Q: A methionine sits in a loop at the edge of this site, beside strands rich in leucine and phenylalanine. What protein is it part of?

A: The target is a DUF1934 domain-containing protein from Bacillota, possibly just one domain of it. All structures and effects on binding here are computed estimates, with no experiment behind them.

Q: These are the sequences, numbered straight along each chain rather than by an antibody scheme.

Target: MAKIPIRIHMISNDTVQDFETFGIYDANLGILKYVDCDSSKTHVLLDFHNGTLTRENKDIKFILTFDINKDKILNCKLKEMNQILSFNLKTISLEQQEHLFRVSYEIIVERETISKIYYEINY

Starting nanobody: QVQLVESGGGSVQAGGSLRLSCAASGSTRYIALMAWFRQAPGKGREGVAVINSSPYIGDAVKGRFTISQDNAKNTLYLQMNSLKPEDTAMYYCAALDVIPGFDPDRTSDVFTYWGQGTQVTVSS

Backbone model:
């Protein structure tokens, strides 16, 4: 599959980040993959069919599940120590259009919102 | 912010025991996980033990080390029995904070907070 240009715009707890890169889009499988700009070279997989976002490096794997109708989870897998942690994830808004994906979500611990994230990909 | 302070390190002969403590202070409410790591000179950092609903003990120390935590989860302990010269290392307490690992500018390290370490030296 050929790489395409993508643009990521993210707001995490009032910090704004913009990032441009190349990714792989498979329309038949409904997936978009790219490598983040962080020092760990985190591999990102957005699965439009299942409504999941996976972020993975050599030490840790995060799986976020989005559903506008029902609170879901953030799974955090620590590879070396074989630990799995789960946190509540509330999807505030979720939109997919041709060449555009947007999600706003919150991470909730003990009934308190600890993170608010807006994540947008133009592809 | 969370601060972690290790204590209880020292020198001991092989076969001896030591008990390490890690005191956590500051904004500890959101700590999801605490763990012990160690690093011997010239070697990489190695996971020793983590306490959670599914506890982990490293293969090299199974049967000899025991991890525990107080009721308030502000103090983490490592009981080290039947110590061997191979256990000689700087021992670190580490904490994973639920406040997010999703910032792309975050470091590559999974654990957010680290103590300064306490030296354990085991002589033959």
């Amino acid at each position: 599959m050929a790489k395409i240009p993508i643009r990521i715009h993210m707001i995490s707890n009032d910090t704004v980040q913009d990032f441009e890169t190349f990714g792989i889009y498979d329309a038949n499988l409904g997936i978009l993959k790219y490598v983040d700009c962080d020092s760990s070279k985190t591999h990102v997989l957005l699965d439009f069919h299942n409504g999941t976002l996976t972020r993975e490096n050599k030490d840790i794997k995060f799986i976020l599940t989005f559903d506008i109708n029902k609170d879901k989870i953030l799974n955090c897998k620590l590879k070396e120590m074989n630990q799995i942690l789960s946190f509540n994830l509330k999807t505030i808004s979720l939109e997919q259009q041709e060449h555009l994906f947007r999600v706003s979500y919150e991470i909730i611990v003990e009934r308190e919102t600890i993170s608010k994230i807006y994540y947008e990909i133009n592809y | 912010q969370v601060q972690l302070v290790e204590s209880g390190g020292g020198s001991v002969q092989a076969g001896g025991s030591l008990r390490l403590s890690c005191a956590a202070s500051g904004s500890t409410r959101y700590i999801a996980l605490m763990a012990w790591f160690r690093q011997a000179p010239g070697k990489g950092r190695e996971g020793v033990a983590v306490i959670n609903s599914s506890p982990y003990i490293g293969d090299a120390v199974k049967g000899r080390f025991t991890i525990s935590q107080d009721n308030a989860k502000n103090t983490l302990y490592l009981q080290m029995n039947s110590l061997k010269p191979e256990d000689t290392a700087m021992y670190y307490c580490a904490a994973l904070d639920v406040i997010p690992g999703f910032d792309p500018d975050r470091t590559s390290d999974v654990f957010t907070y680290w103590g300064q370490g306490t030296q354990v030296t085991v002589s033959s």

How do they meet?

A: The binder's framework and CDR2 gather around that methionine, the target's Met81. CDR1 reaches the target's Glu110 and Glu112, while CDR3 lies across its hydrophobic strands.

Q: The first design swaps Tyr30→Phe in CDR1. The tyrosine hydrogen-bonds to the target's Glu112 and leans on Ile114. What happens?

A: Predicted affinity is essentially unchanged, so the start remains the running best. Phe30 keeps Ile114 but loses Glu112, suggesting that the hydroxyl's bond adds little.

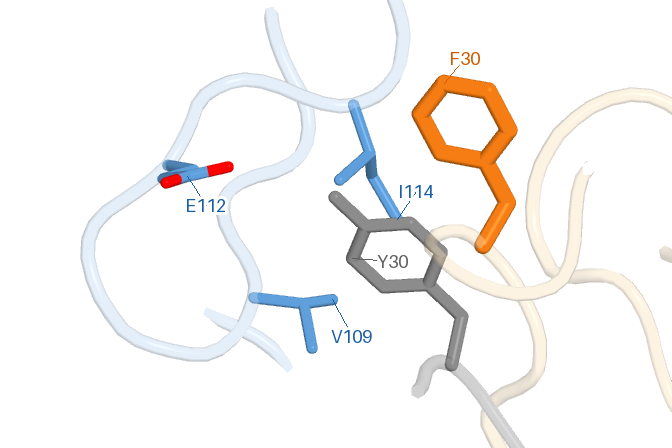
Tyr30→Phe near the target's Val109, Glu112 and Ile114, with the old side chain gray, the new one orange and target residues blue. These views use one predicted model apiece and draw its polar contacts as dashes; the text goes by what most predictions agree on, which may be fewer bonds.

Q: What about Gly101→Leu in CDR3, where the glycine only grazes the target's Phe62?

A: Predicted affinity increases greatly, and this becomes the running best. Leu101 nestles against the target's Phe62 and Phe87. Nearby, the binder's Leu96 gains the target's Leu85, and its Phe102 gains Ile114. The leucine probably fills a hydrophobic space that glycine leaves empty, helping the loop settle.

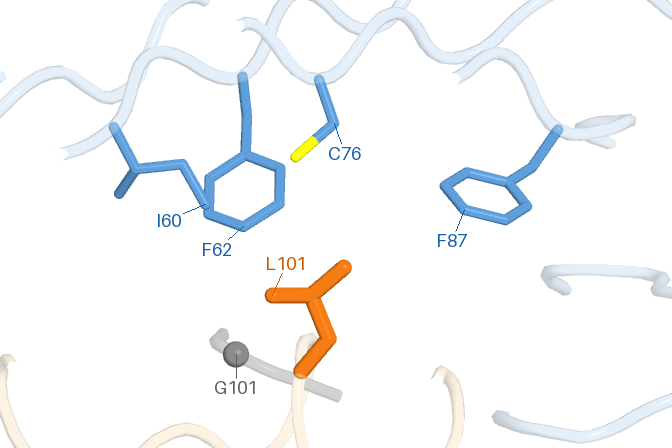
Gly101→Leu among the target's Ile60, Phe62, Cys76 and Phe87.

Q: With Leu101 in place, how does Val110→Phe fare? This CDR3 valine touches the target's Ile60 and Leu78.

A: It underperforms the running best in silico. Phe110 keeps both partners and adds the target's Cys76, but the binder's Leu96 loses the target's Leu78 and Leu85. The ring seems to make its room at a neighbor's expense.

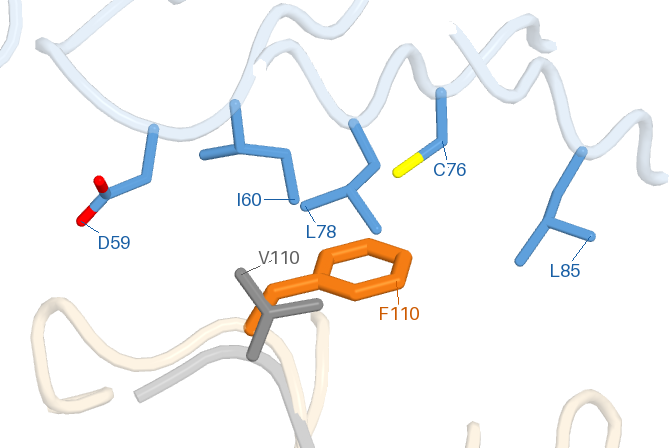
Val110→Phe with the target's Asp59, Ile60, Cys76, Leu78 and Leu85.

Q: Leu101 rests against the target's Phe62 and Phe87. What does Leu101→Tyr do?

A: Predicted affinity decreases sharply. The binder docks differently, with Tyr101 against the target's Arg55 and Phe62 and away from Phe87. A rigid ring with a polar tip probably cannot fit where leucine does.

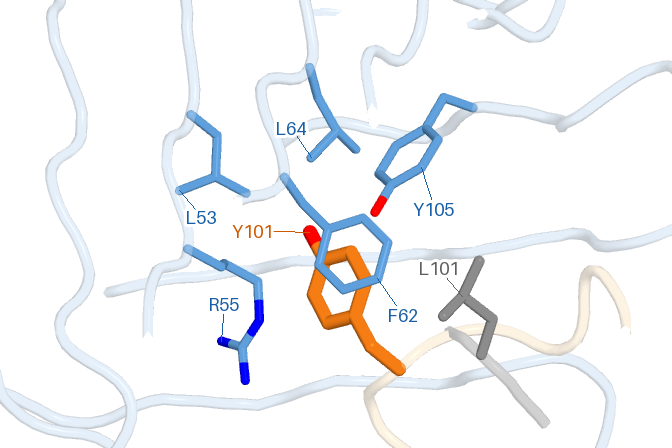
Leu101→Tyr, with the old binder overlaid on the new pose, near the target's Leu53, Arg55, Phe62, Leu64 and Tyr105.

Q: In CDR2, Asn52 hydrogen-bonds to the target's Gln83. And with Asn52→Asp?

A: The design comes out level with the running best in silico. Asp52 loses the bond and only brushes the target's Gln83 and Leu85. That bond may be worth little, since water can satisfy the same groups.

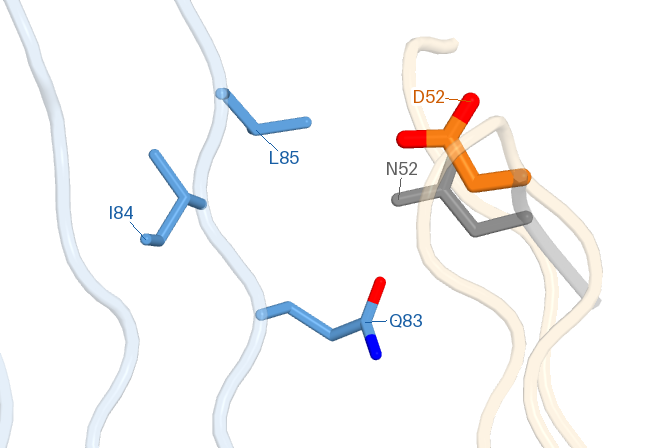
Asn52→Asp beside the target's Gln83, Ile84 and Leu85.

Q: Leu101→Ile puts an isomer in place of the leucine touching the target's Phe62 and Phe87. What is the result?

A: Predicted affinity decreases. Ile101 meets the target's Ile60 and Phe62, and the binder's Leu33 loses the target's Leu85. Size and hydrophobicity are alike, so shape is the likely cause: isoleucine branches right next to the backbone.

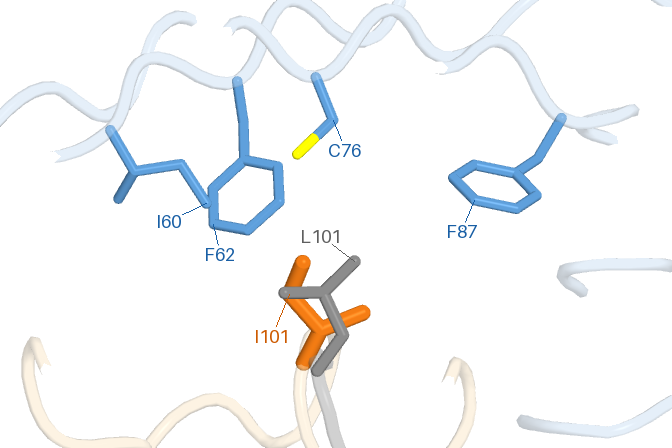
Leu101→Ile among the target's Ile60, Phe62, Cys76 and Phe87.

Q: Ser108 in CDR3 skims the target's Ser40 and Asp59. How does Ser108→Tyr compare?

A: There is no real change in predicted affinity, and the serine stays. Tyr108 makes only glancing contact with Asp59, so the ring apparently finds little surface to cover.

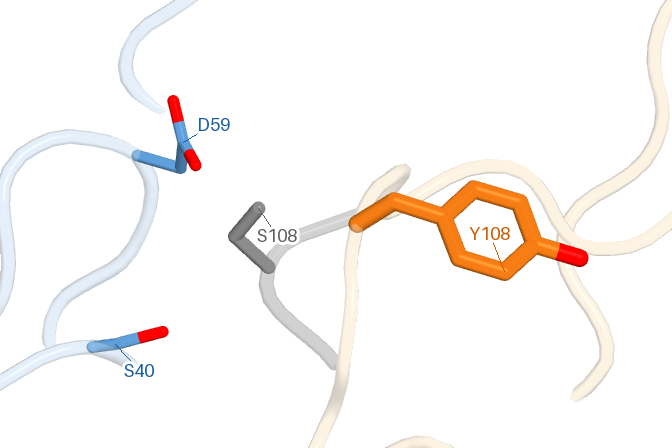
Ser108→Tyr near the target's Ser40 and Asp59.

Q: And Leu101→Val, again replacing the leucine against the target's Phe62 and Phe87?

A: This design underperforms in silico by a wide margin. Val101 reaches only Phe62, and the binder's Leu33 and Ser54 lose the target's Gln83. Valine branches early like isoleucine and is shorter still, so it probably leaves the space underfilled.

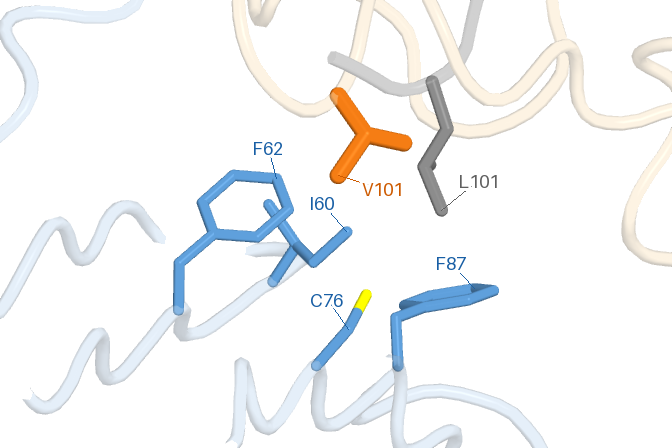
Leu101→Val among the target's Ile60, Phe62, Cys76 and Phe87.

Q: The binder's Tyr56 lies against the target's Met81. What follows from Tyr56→Ser?

A: Predicted affinity holds steady. Ser56 hardly reaches Met81, and the hydrogen bonds from the binder's Asn52 and Ser54 to the target's Gln83 disappear. Other binder residues still surround the methionine, which may make the ring dispensable.

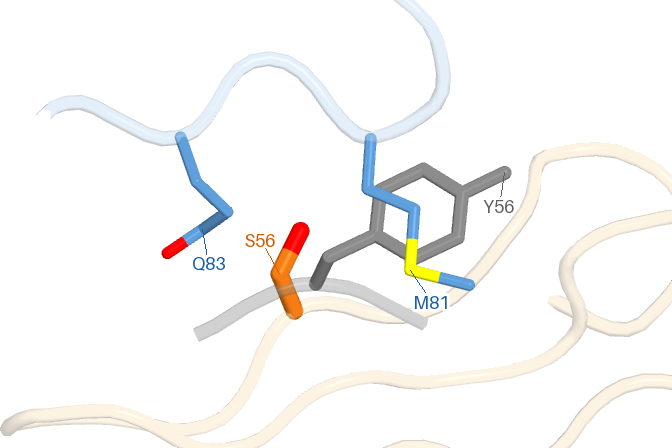
Tyr56→Ser beside the target's Met81 and Gln83.

Q: What if that same ring on the target's Met81 grows, with Tyr56→Trp?

A: The design ties with the running best in silico, so Tyr56 stays. Trp56 touches Met81 as tyrosine does and gains no new partner. The position seems indifferent to size.

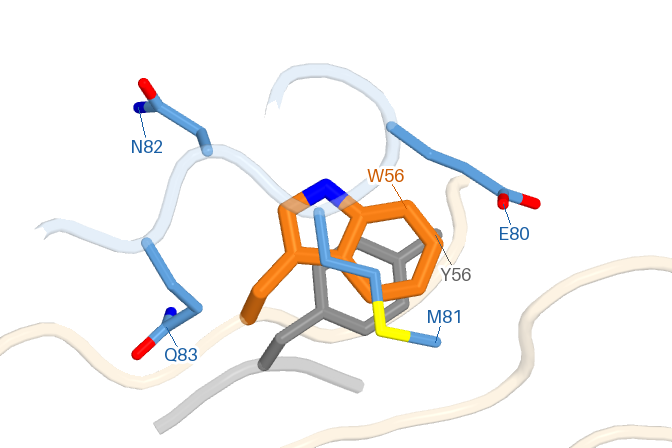
Tyr56→Trp near the target's Glu80, Met81, Asn82 and Gln83.

Q: Now Tyr30→Phe is made alongside Leu101. Here the tyrosine touches the target's Val109 and Ile114 and hydrogen-bonds to Glu112. How does it do?

A: It outperforms the running best in silico and takes its place. Phe30 lies against the target's Val109, Glu110, Glu112 and Ile114, and the binder's Arg29 gains a hydrogen bond to the backbone of Glu110. Leu101 loses the target's Phe87, now resting on Ile60 and Phe62. The same swap is neutral in the starting design, so Leu101 may seat the binder where a plain ring can fit more closely.

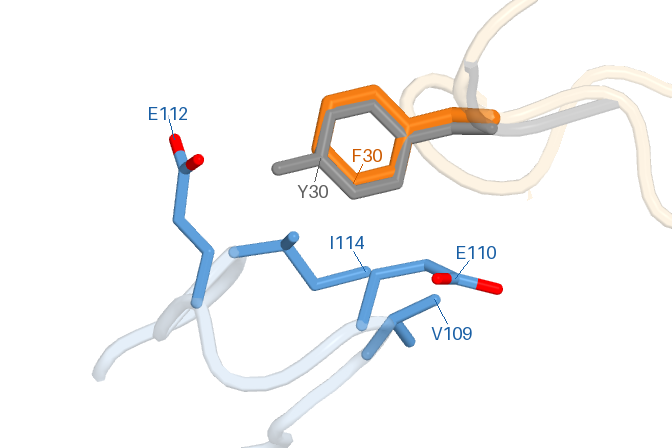
Tyr30→Phe with the target's Val109, Glu110, Glu112 and Ile114.

Q: From the design carrying Phe30 and Leu101, what does Val98→Ala do? This CDR3 valine touches the target's Phe87 and Ile114.

A: Predicted affinity decreases. Ala98 keeps Phe87 but loses Ile114, and the binder's Arg29 loses its bond to the target's Glu110 backbone. A lone methyl group is probably too small to span both hydrophobic partners.

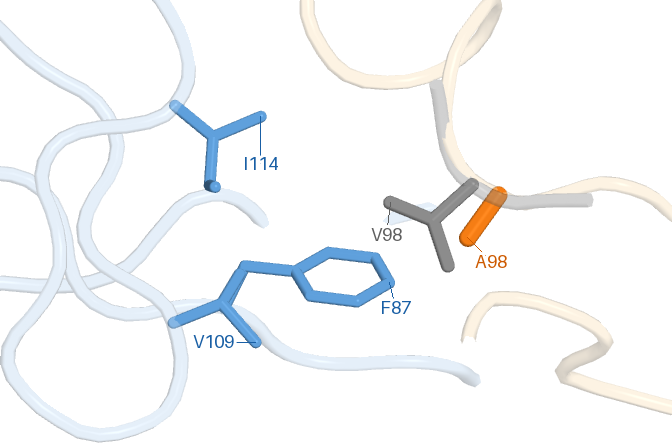
Val98→Ala with the target's Phe87, Val109 and Ile114.

Q: Ser54 in CDR2 now has only faint contact with the target's Gln83. What about Ser54→Val?

A: It makes no clear difference to predicted affinity. Val54 is just as loosely associated with Gln83, and likely sits too far out to bury its methyl groups.

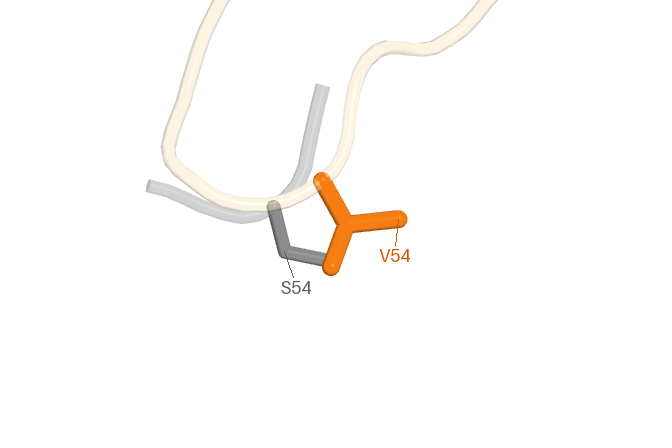
Ser54→Val, with no target residue close enough to be drawn.

Q: Pro104 in CDR3 rests on the target's Ser12. How does Pro104→Glu turn out?

A: It matches the running best in silico, and the proline stays. Glu104 touches the target's Met10 and forms a salt bridge with its Arg55, but also comes close to its negatively charged Asp36. Attraction and repulsion may cancel.

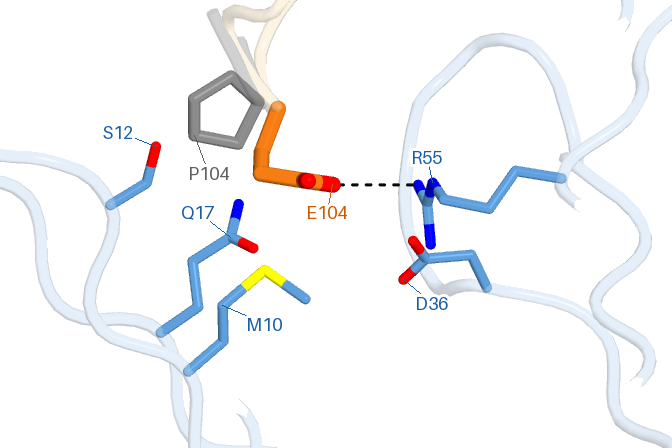
Pro104→Glu near the target's Met10, Ser12, Gln17, Asp36 and Arg55.

Q: Asn52→Gly removes the side chain that hydrogen-bonds to the target's Gln83. What is the effect?

A: Predicted affinity stays about the same. Gly52 scarcely meets Gln83, while the binder's Ser53 and Ser54 gain backbone hydrogen bonds with the target's Ile84 and Gln83, respectively. These may compensate, though the aspartate result already suggests that the original bond is expendable.

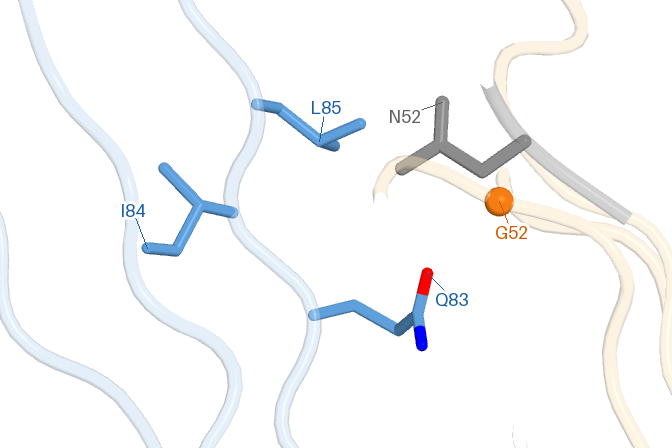
Asn52→Gly beside the target's Gln83, Ile84 and Leu85.

Q: What of Val98→Gln, at the valine touching the target's Phe87 and Ile114?

A: Predicted affinity decreases steeply. The binder settles in a different orientation, where Gln98 hydrogen-bonds to the target's Asn13 and the binder's Phe30 loses the target's Val109 and Glu112. The original hydrophobic spot probably offers the amide no partner.

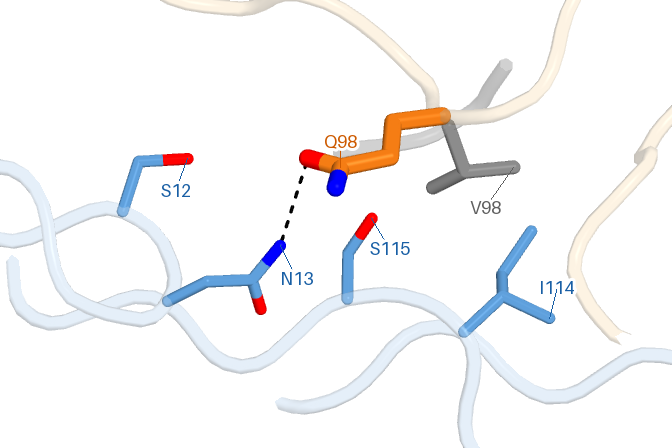
Val98→Gln, with the old binder overlaid on the new pose, near the target's Ser12, Asn13, Ile114 and Ser115.

Q: Leu96 in CDR3 contacts the target's Leu78 and Leu85. How does Leu96→Tyr perform?

A: It underperforms badly in silico. Tyr96 keeps both partners, though the binder's Leu101 loses the target's Ile60. The contacts do not explain so large a drop; crowding or a buried hydroxyl is a possibility.

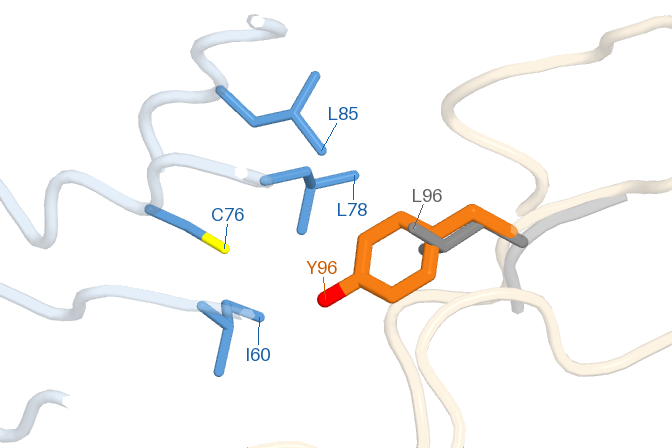
Leu96→Tyr with the target's Ile60, Cys76, Leu78 and Leu85.

Q: And Leu101→Lys, with the leucine currently against the target's Ile60 and Phe62?

A: The decrease in predicted affinity is large. The binder moves on the target, Lys101 finds no lasting contact, and the binder's Leu96 loses the target's Leu85. Burying a charge among hydrophobic side chains is costly, which likely keeps lysine out.

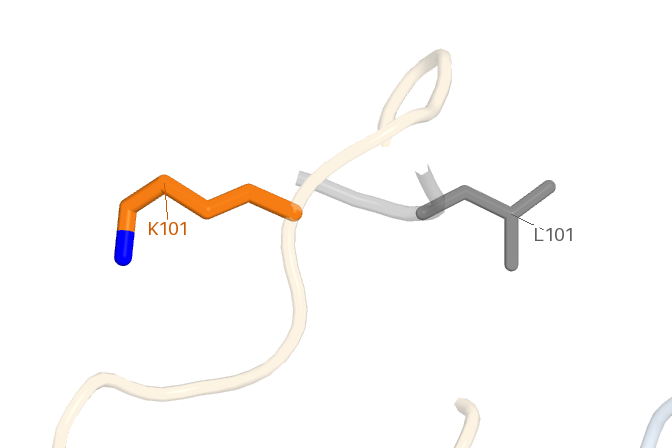
Leu101→Lys, with the old binder overlaid on the new pose and no target residue close enough to be drawn.

Q: Which design is best overall?

A: Tyr30→Phe/Gly101→Leu, which far outperforms the start in silico, although its modeled interface is only moderately confident.

Its sequence: QVQLVESGGGSVQAGGSLRLSCAASGSTRFIALMAWFRQAPGKGREGVAVINSSPYIGDAVKGRFTISQDNAKNTLYLQMNSLKPEDTAMYYCAALDVIPLFDPDRTSDVFTYWGQGTQVTVSS

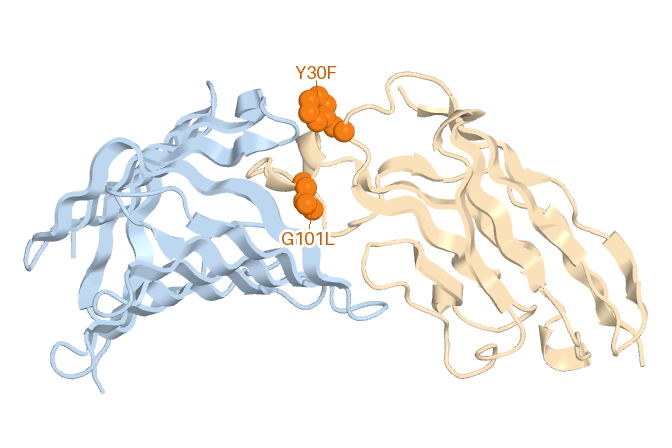
The whole final complex, with the target pale blue, the binder pale orange and the side chains that differ from the start as orange spheres.

Q: So what does this target want from a binder?

A: The predictions favor closely fitted hydrophobic side chains in CDR3. Leucine is the best residue tried at 101, by the target's Ile60 and Phe62. Val98 spans the target's Phe87 and Ile114, Leu96 meets its Leu78 and Leu85, and Val110 also touches Leu78. The binder's Phe102 contacts this surface broadly but is never varied. In CDR1, phenylalanine is favored at 30 once Leu101 is present, with Arg29 beside it pairing with the target's Glu112.

Binder positions 52, 54, 56, 104 and 108 tolerate the swaps tried without predicted gain. The predictions argue against aromatic bulk at 96, 101 and 110, shrinking 98 or 101, early branching at 101, and a polar or charged side chain at 98 or 101.